Replacements in a minibinder against Roseibium GpW

The starting design is an 89-residue minibinder that rests its first and fourth helices against a mostly helical patch of its target, the GpW protein from Roseibium.

Target: MTVSTMIDIGGELVDLTKPCDMVLALKKQRLLVSLGKSVLIIRLGSEEVTYNRANLAKLDALIAEYQTGCDRASGNIKRGRARSIRWV

Starting design: GPPPPDDDDDDEDAFAKAMMKAVDKTEKIKKALEEAAKAGPKAKAAAKAAKKILRALAEETLSAIRKKYPKQARKHPEAKELFLDIILD

The two are predicted to dock like this:
């Protein structure tokens, strides 16, 4: 049975089982939030999380988690924890 | 300098639009290069070459945007890093 795995990232539906697609969508929104052009709203089921310029560290942590998943899925495993936010 | 604010909000919108248009265009090129890099027996070497091409394209695109919107580029010094992170990773 295929249940919906689509998560709404700033109005873009993304398959949450595809971590590289998640990273791309989240990084695009990260850029927009940094430019002050949007408040990012992420929705999954009944859950909704809002990101703005005041809590970007939490968004960066979420990106890092999916980046690890993307690296694993592509066979590009980085040594140690790659959760550091290099753009802060 | 705080001098001419009259067009500043319009330039902020234009800068953001230019950055996101550049992301979309460069990402399409990235996907085309990655598909082409898979076409041969030397996929890892082709992928490295593709990444070099993408970095050069991204730097040129960023330079053009920063030249057109220098004030906005100074306001958002992290924009370059975020753009490169999208394209190169």
């Amino acid at each position: 049975m295929t249940v919906s795995t689509m998560i709404d990232i700033g109005g873009e539906l993304v398959d949450l089982t595809k971590p590289c697609d998640m990273v791309l969508a989240l990084k695009k929104q990260r850029l927009l939030v940094s430019l002050g052009k949007s408040v990012l709203i992420i929705r999954l089921g009944s859950e909704e999380v809002t990101y703005n310029r005041a809590n970007l560290a939490k968004l960066d942590a979420l990106i890092a988690e999916y980046q690890t998943g993307c690296d694993r899925a592509s066979g590009n495993i980085k040594r140690g924890r790659a959760r550091s936010i290099r753009w802060v | 300098g705080p001098p001419p604010p009259d067009d500043d909000d319009d330039d902020e919108d234009a800068f953001a639009k230019a950055m996101m248009k550049a992301v979309d265009k460069t990402e399409k090129i990235k996907k085309a290069l990655e598909e082409a890099a898979k076409a041969g027996p030397k996929a890892k070497a082709a992928a490295k070459a593709a990444k070099k091409i993408l970095r050069a394209l991204a730097e040129e695109t960023l330079s053009a945007i920063r030249k057109k919107y220098p004030k906005q580029a100074r306001k958002h010094p992290e924009a370059k890093e975020l753009f490169l992170d999208i394209i190169l990773d």

Binder F15, M19, M20 and L82 cover the target's L31, L32 and L35, while binder D13 and D85 form salt bridges with target K37 and K27, respectively. All structures and outcomes here come from computation rather than measurement. Each mutant is built on and compared with the reference, the best design so far.

1. E78->H and D85->Y replace helix 4 acids that bond to target S34 and K27. Against GpW, this mutant is predicted to perform far worse than the reference. It has no reliable pose, though losing both polar anchors is a plausible cause.

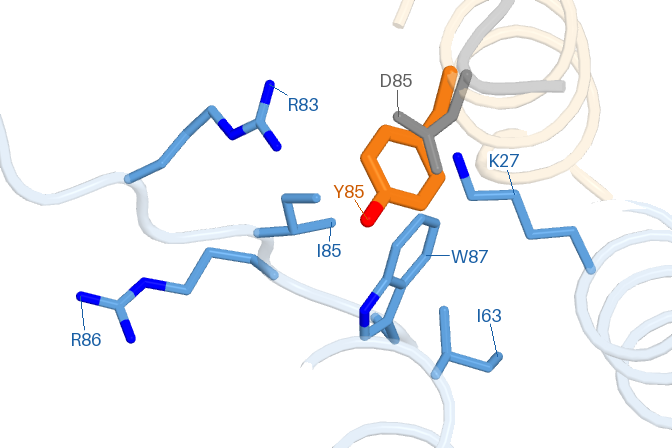
D85->Y near target K27, R86 and W87, with the old side chain gray, the new orange and target residues blue. Throughout, dashed lines are the polar contacts of just the one model drawn; a bond that most other predictions lack is treated as absent in the text.

2. E78->K, L82->K and D85->N change the same acids and a leucine lying against target R30, L31 and W87. Following these replacements, binding is expected to be far weaker. The placement is uncertain; the new lysines may be repelled by target K27 and R30.

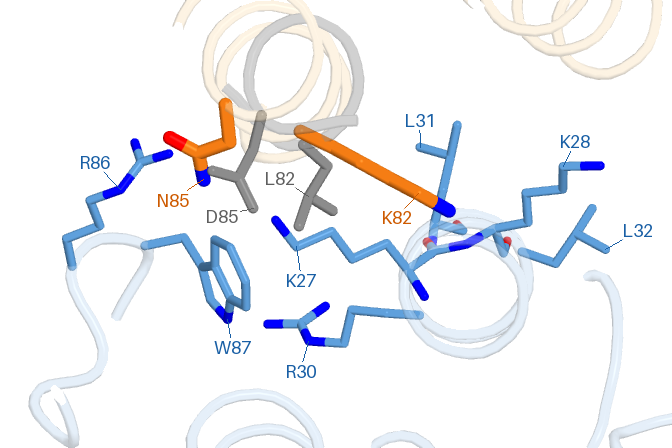
L82->K and D85->N, laid onto the earlier pose, near target K27, R30 and L31.

3. M20->E, A79->R and D85->E alter a methionine on target K28, L31 and L32, an alanine grazing L31 and L35, and K27's salt-bridge partner. The mutant is modelled to associate far less readily, without a dependable pose. Charges probably suit these leucines poorly.

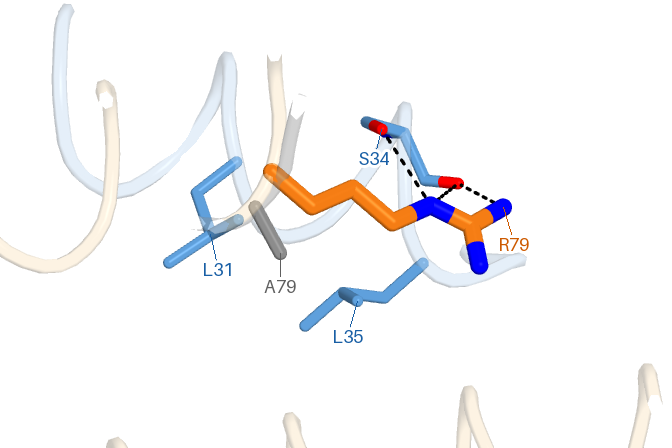
A79->R beside target L31, S34 and L35.

4. M19->L and E78->P change residues touching target L31 and L35, and S34, respectively. Predicted performance is worse than the reference. The new contacts are unresolved, but proline cannot keep glutamate's hydrogen bond and may distort helix 4.

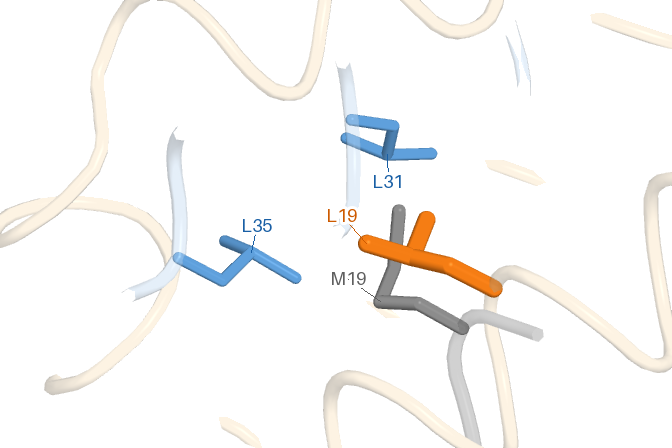
M19->L beside target L31 and L35.

5. A79->F, L82->I and D85->S alter the helix 4 face that meets target L35, L31 and K27. With these replacements, the binder is expected to hold less tightly. No trustworthy pose emerges; serine's inability to form the salt bridge may contribute.

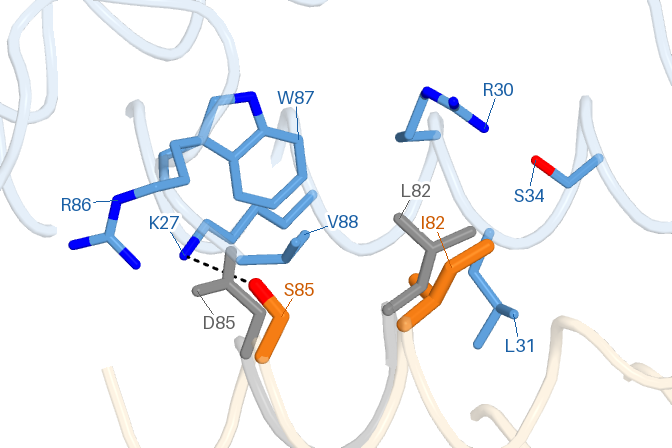
L82->I and D85->S near target K27, R30 and L31.

6. E12->L replaces a residue grazing target L35 and K37, E27->Q one resting on L24, and A79->Q one grazing L31 and L35. This mutant is predicted to associate more readily and becomes the reference. Binder L12 and Q79 now pack against those neighbors, Q27 keeps its contact, and Q79 hydrogen-bonds to target L31's backbone. Together these gains seem to outweigh reduced packing by binder M19 and M20 and a lost bond from H76 to target S34.

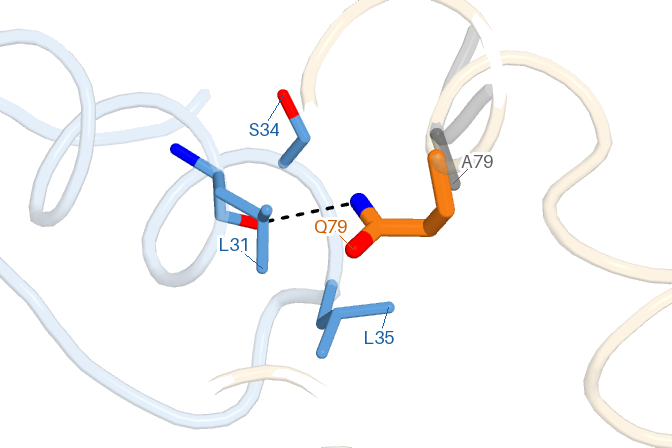
A79->Q beside target L31, S34 and L35.

7. L82->F, F83->V and L84->K come next: the first residue sits on target R30 and L31, the second brushes L31, and the third has no lasting contact. Computed performance is far worse, and the pose is unreliable. Phenylalanine may be the wrong shape for position 82.

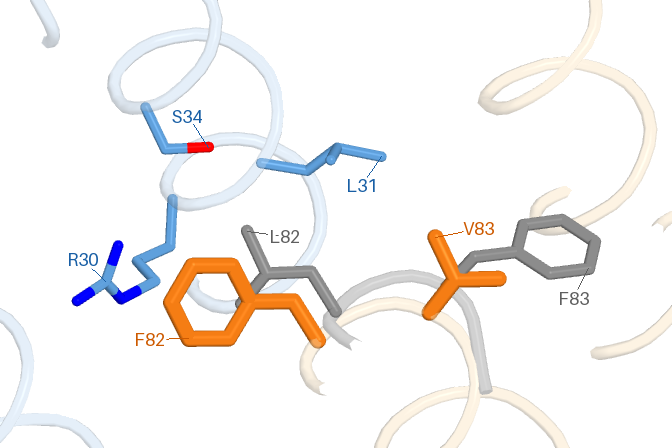
L82->F and F83->V near target R30, L31 and S34.

8. A45->K changes a helix 2 residue off the interface, and D89->N the terminal aspartate, which bonds to target K27 and Q67. Following both, binding is predicted to tighten, so they are carried forward. Binder N89 gives up the salt bridge and hydrogen-bonds to Q67 through its own backbone. These contacts do not explain the gain.

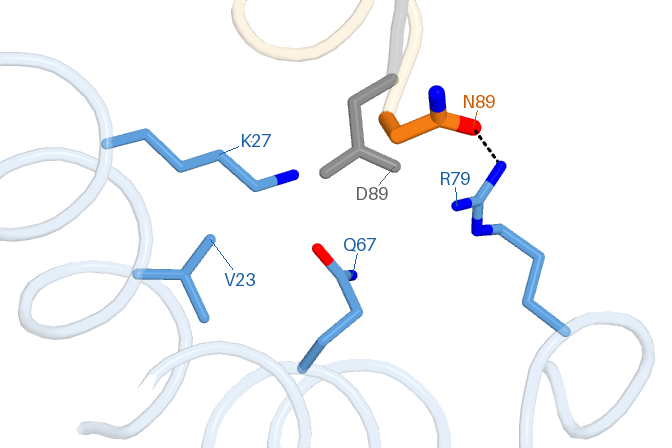
D89->N near target K27 and Q67.

9. D13->M and V23->F replace the acid paired with target K37 and the valine against target K28. The modelled mutant associates far less readily and cannot be placed reliably. The missing charge or crowding by the ring could be responsible.

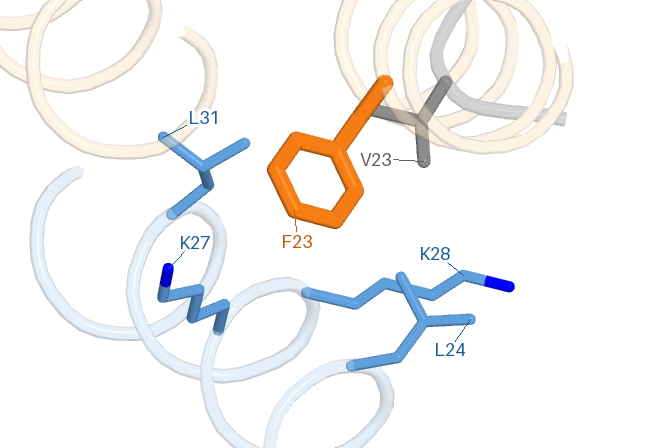
V23->F among target L24, K27, K28 and L31.

10. V23->I and L82->M change residues on target K28, and R30 and L31, while I87->V changes one without steady contact. The mutant is predicted to perform far worse. The new side chains keep the same partners, but binder E78 stops packing against target S34 and binder Q79 loses its backbone bond. Small shape changes may unsettle neighbors.

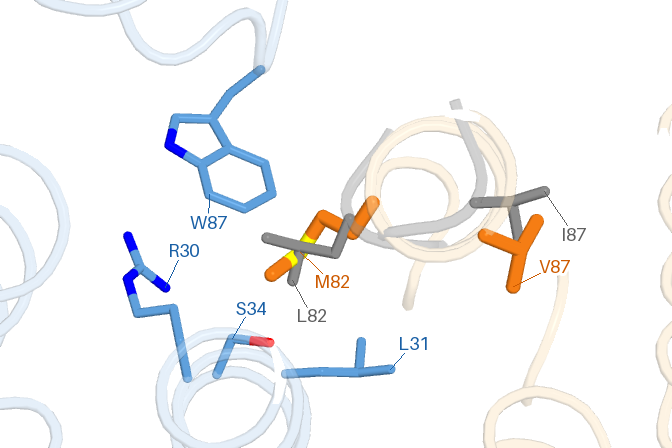
L82->M and I87->V near target R30, L31 and S34.

11. I53->R lies off the interface, while Q79->A and L82->M replace two partners of target L31. After these replacements, weaker binding is expected. Binder M82 reaches target S34 as binder E78 loses its packing there. Alanine forfeits glutamine's hydrogen bond and most of its packing, a likely cost.

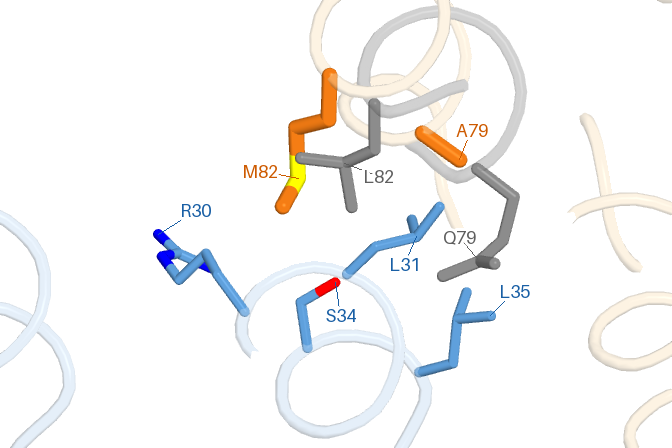
L82->M and Q79->A near target L31, S34 and L35.

12. D10->R, E60->R and K71->R put arginines in helices 1, 2 and 3, where the old residues have no steady target contact. The mutant is computed to associate more readily and becomes the reference. The arginines make no lasting contacts either, so any effect is presumably indirect.

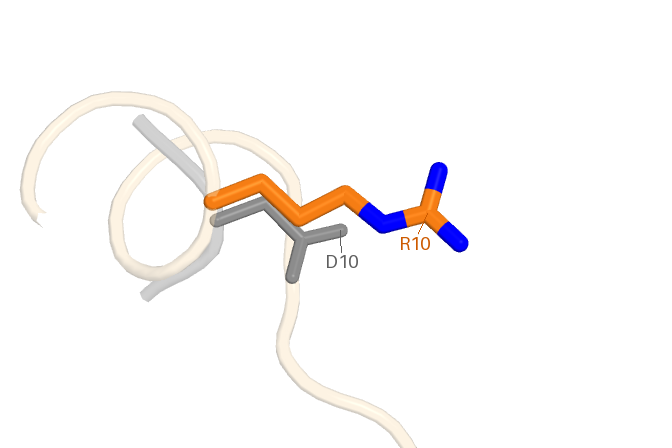
D10->R, with no target residue close enough to draw.

13. K42->S and T61->D, both off the interface, accompany L82->M at target R30 and L31. Predicted performance falls far below the reference. Binder I86 gains target L31, but binder M82 again reaches target S34 while binder E78 loses it. The longer methionine may intrude on its neighbor.

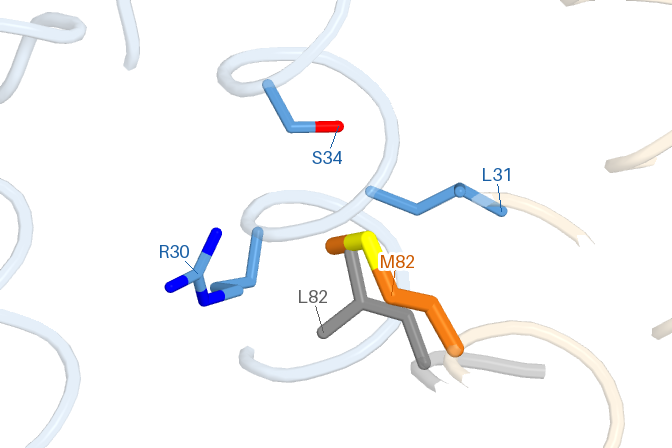
L82->M beside target R30, L31 and S34.

14. A16->D changes an alanine skimming target L32, L35 and K37; V23->Y and I86->V change partners of target K28 and K27. The binder is then expected to bind far less tightly. Its pose shifts: Y23 moves onto the target's leucines, V86 adds target K28, and D16 makes only glancing contact. Binder E78 gains a salt bridge to target R30, but binder L12 and D13 lose their contacts. Tyrosine's bulk may drive the rearrangement.

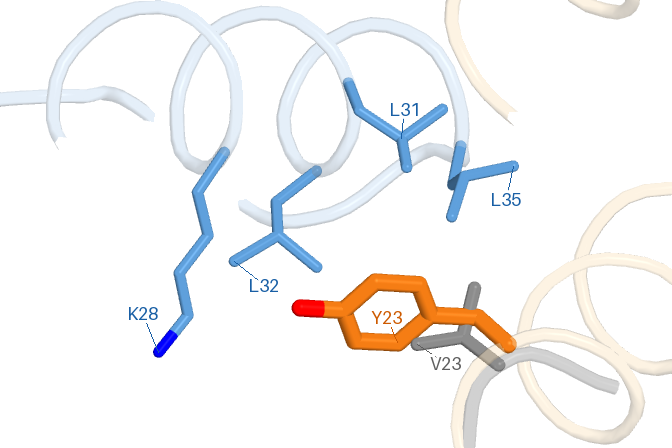
V23->Y near target K28, L31, L32 and L35, with the old binder laid onto the new pose.

15. K67->R and K80->S replace lysines with no steady target contact. This mutant is predicted to associate about as readily as the reference, which stays. Neither new residue engages GpW, and a hydrogen bond gained between binder E78 and target S34 brings no evident benefit.

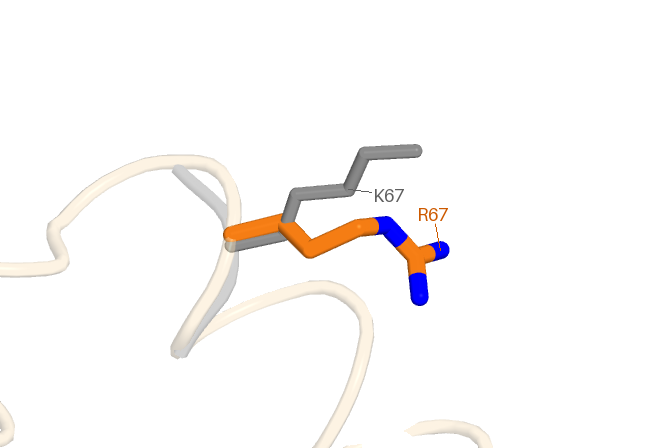
K67->R, with no target residue close enough to draw.

16. V23->I and L82->M revisit the contacts with target K28, R30 and L31, alongside E34->K off the interface. Modelled performance is far worse. Binder K34 reaches target W87, and binder M82 adds target S34. Binder Q79 switches its hydrogen bond from target L31 to S34, while binder E78 and D85 lose packing, suggesting a poorly seated helix 4.

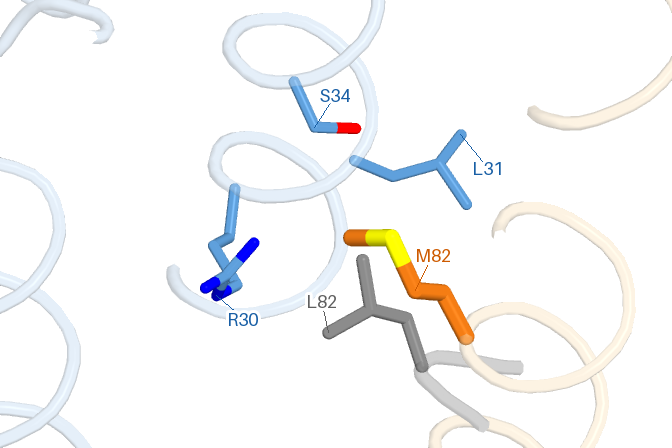
L82->M near target R30, L31 and S34.

17. P5->D changes a noncontacting loop residue, A16->L the alanine skimming target L32, L35 and K37, and M20->L the methionine on K28, L31 and L32. Following these, binding is predicted to be far weaker. Binder L16 packs more fully, but L20 misses target L31, and binder L12, F15 and E78 lose packing. Added bulk at 16 may displace its neighbors.

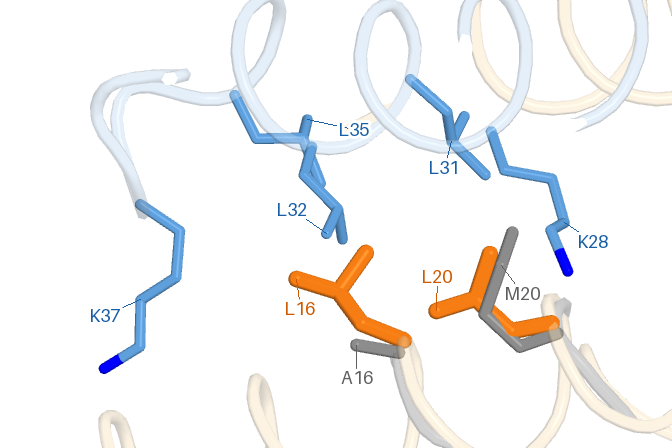
M20->L and A16->L near target K28, L32 and L35, with the old binder laid onto the new pose.

18. F15->M replaces the ring against target L35, and I53->R a helix 2 residue off the interface. The mutant is expected to associate far less readily. Binder M15 only brushes L35, and binder Q79 loses its backbone bond. The ring may matter, though arginine could also disturb the fold.

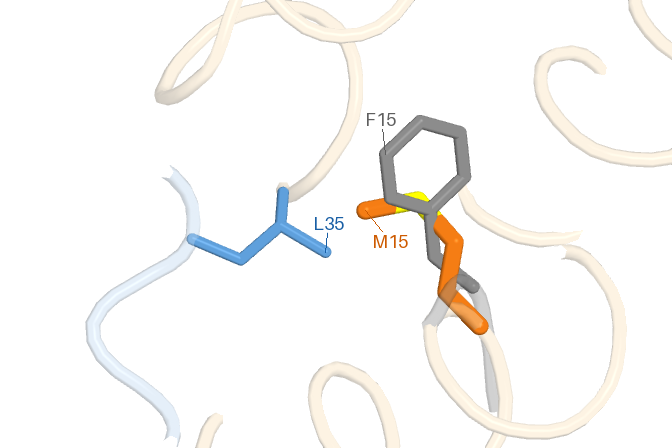
F15->M beside target L35.

The best design is mutant 12, predicted to be far better than the start. It carries D10->R, E12->L, E27->Q, A45->K, E60->R, K71->R, A79->Q and D89->N.

Final design: GPPPPDDDDRDLDAFAKAMMKAVDKTQKIKKALEEAAKAGPKAKKAAKAAKKILRALAERTLSAIRKKYPRQARKHPEQKELFLDIILN

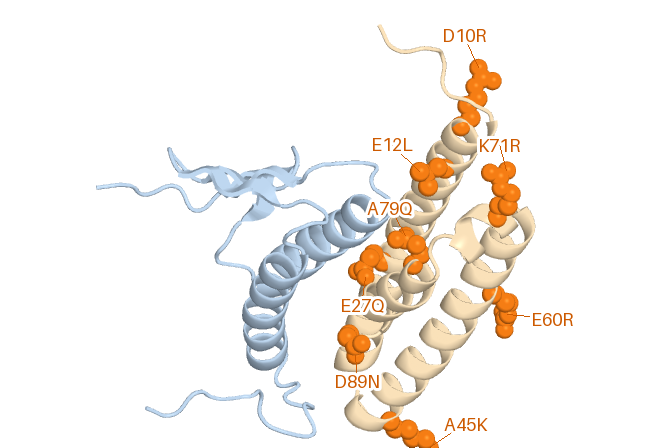
The whole final complex, with the target pale blue, the binder pale orange and side chains that differ from the start as orange spheres.

The predictions favor covering target L31, L32 and L35 with well-fitted nonpolar side chains: binder L12, F15, M19, M20 and L82. Glutamine suits position 79, where it both packs and bonds to the target's backbone. Around this patch, binder D13, D24 and D85 pair with target K37, K28 and K27, while binder V23 and I86 lie against the latter two lysines and binder E78 rests on target S34.

Because replacements always come in groups, no single one is proven responsible. Still, the predictions favor keeping a small residue at 16, valine at 23, leucine at 82 and the acids at 13, 78 and 85. They argue against new charges on the leucine patch, and against larger side chains that gain contacts at their neighbors' expense.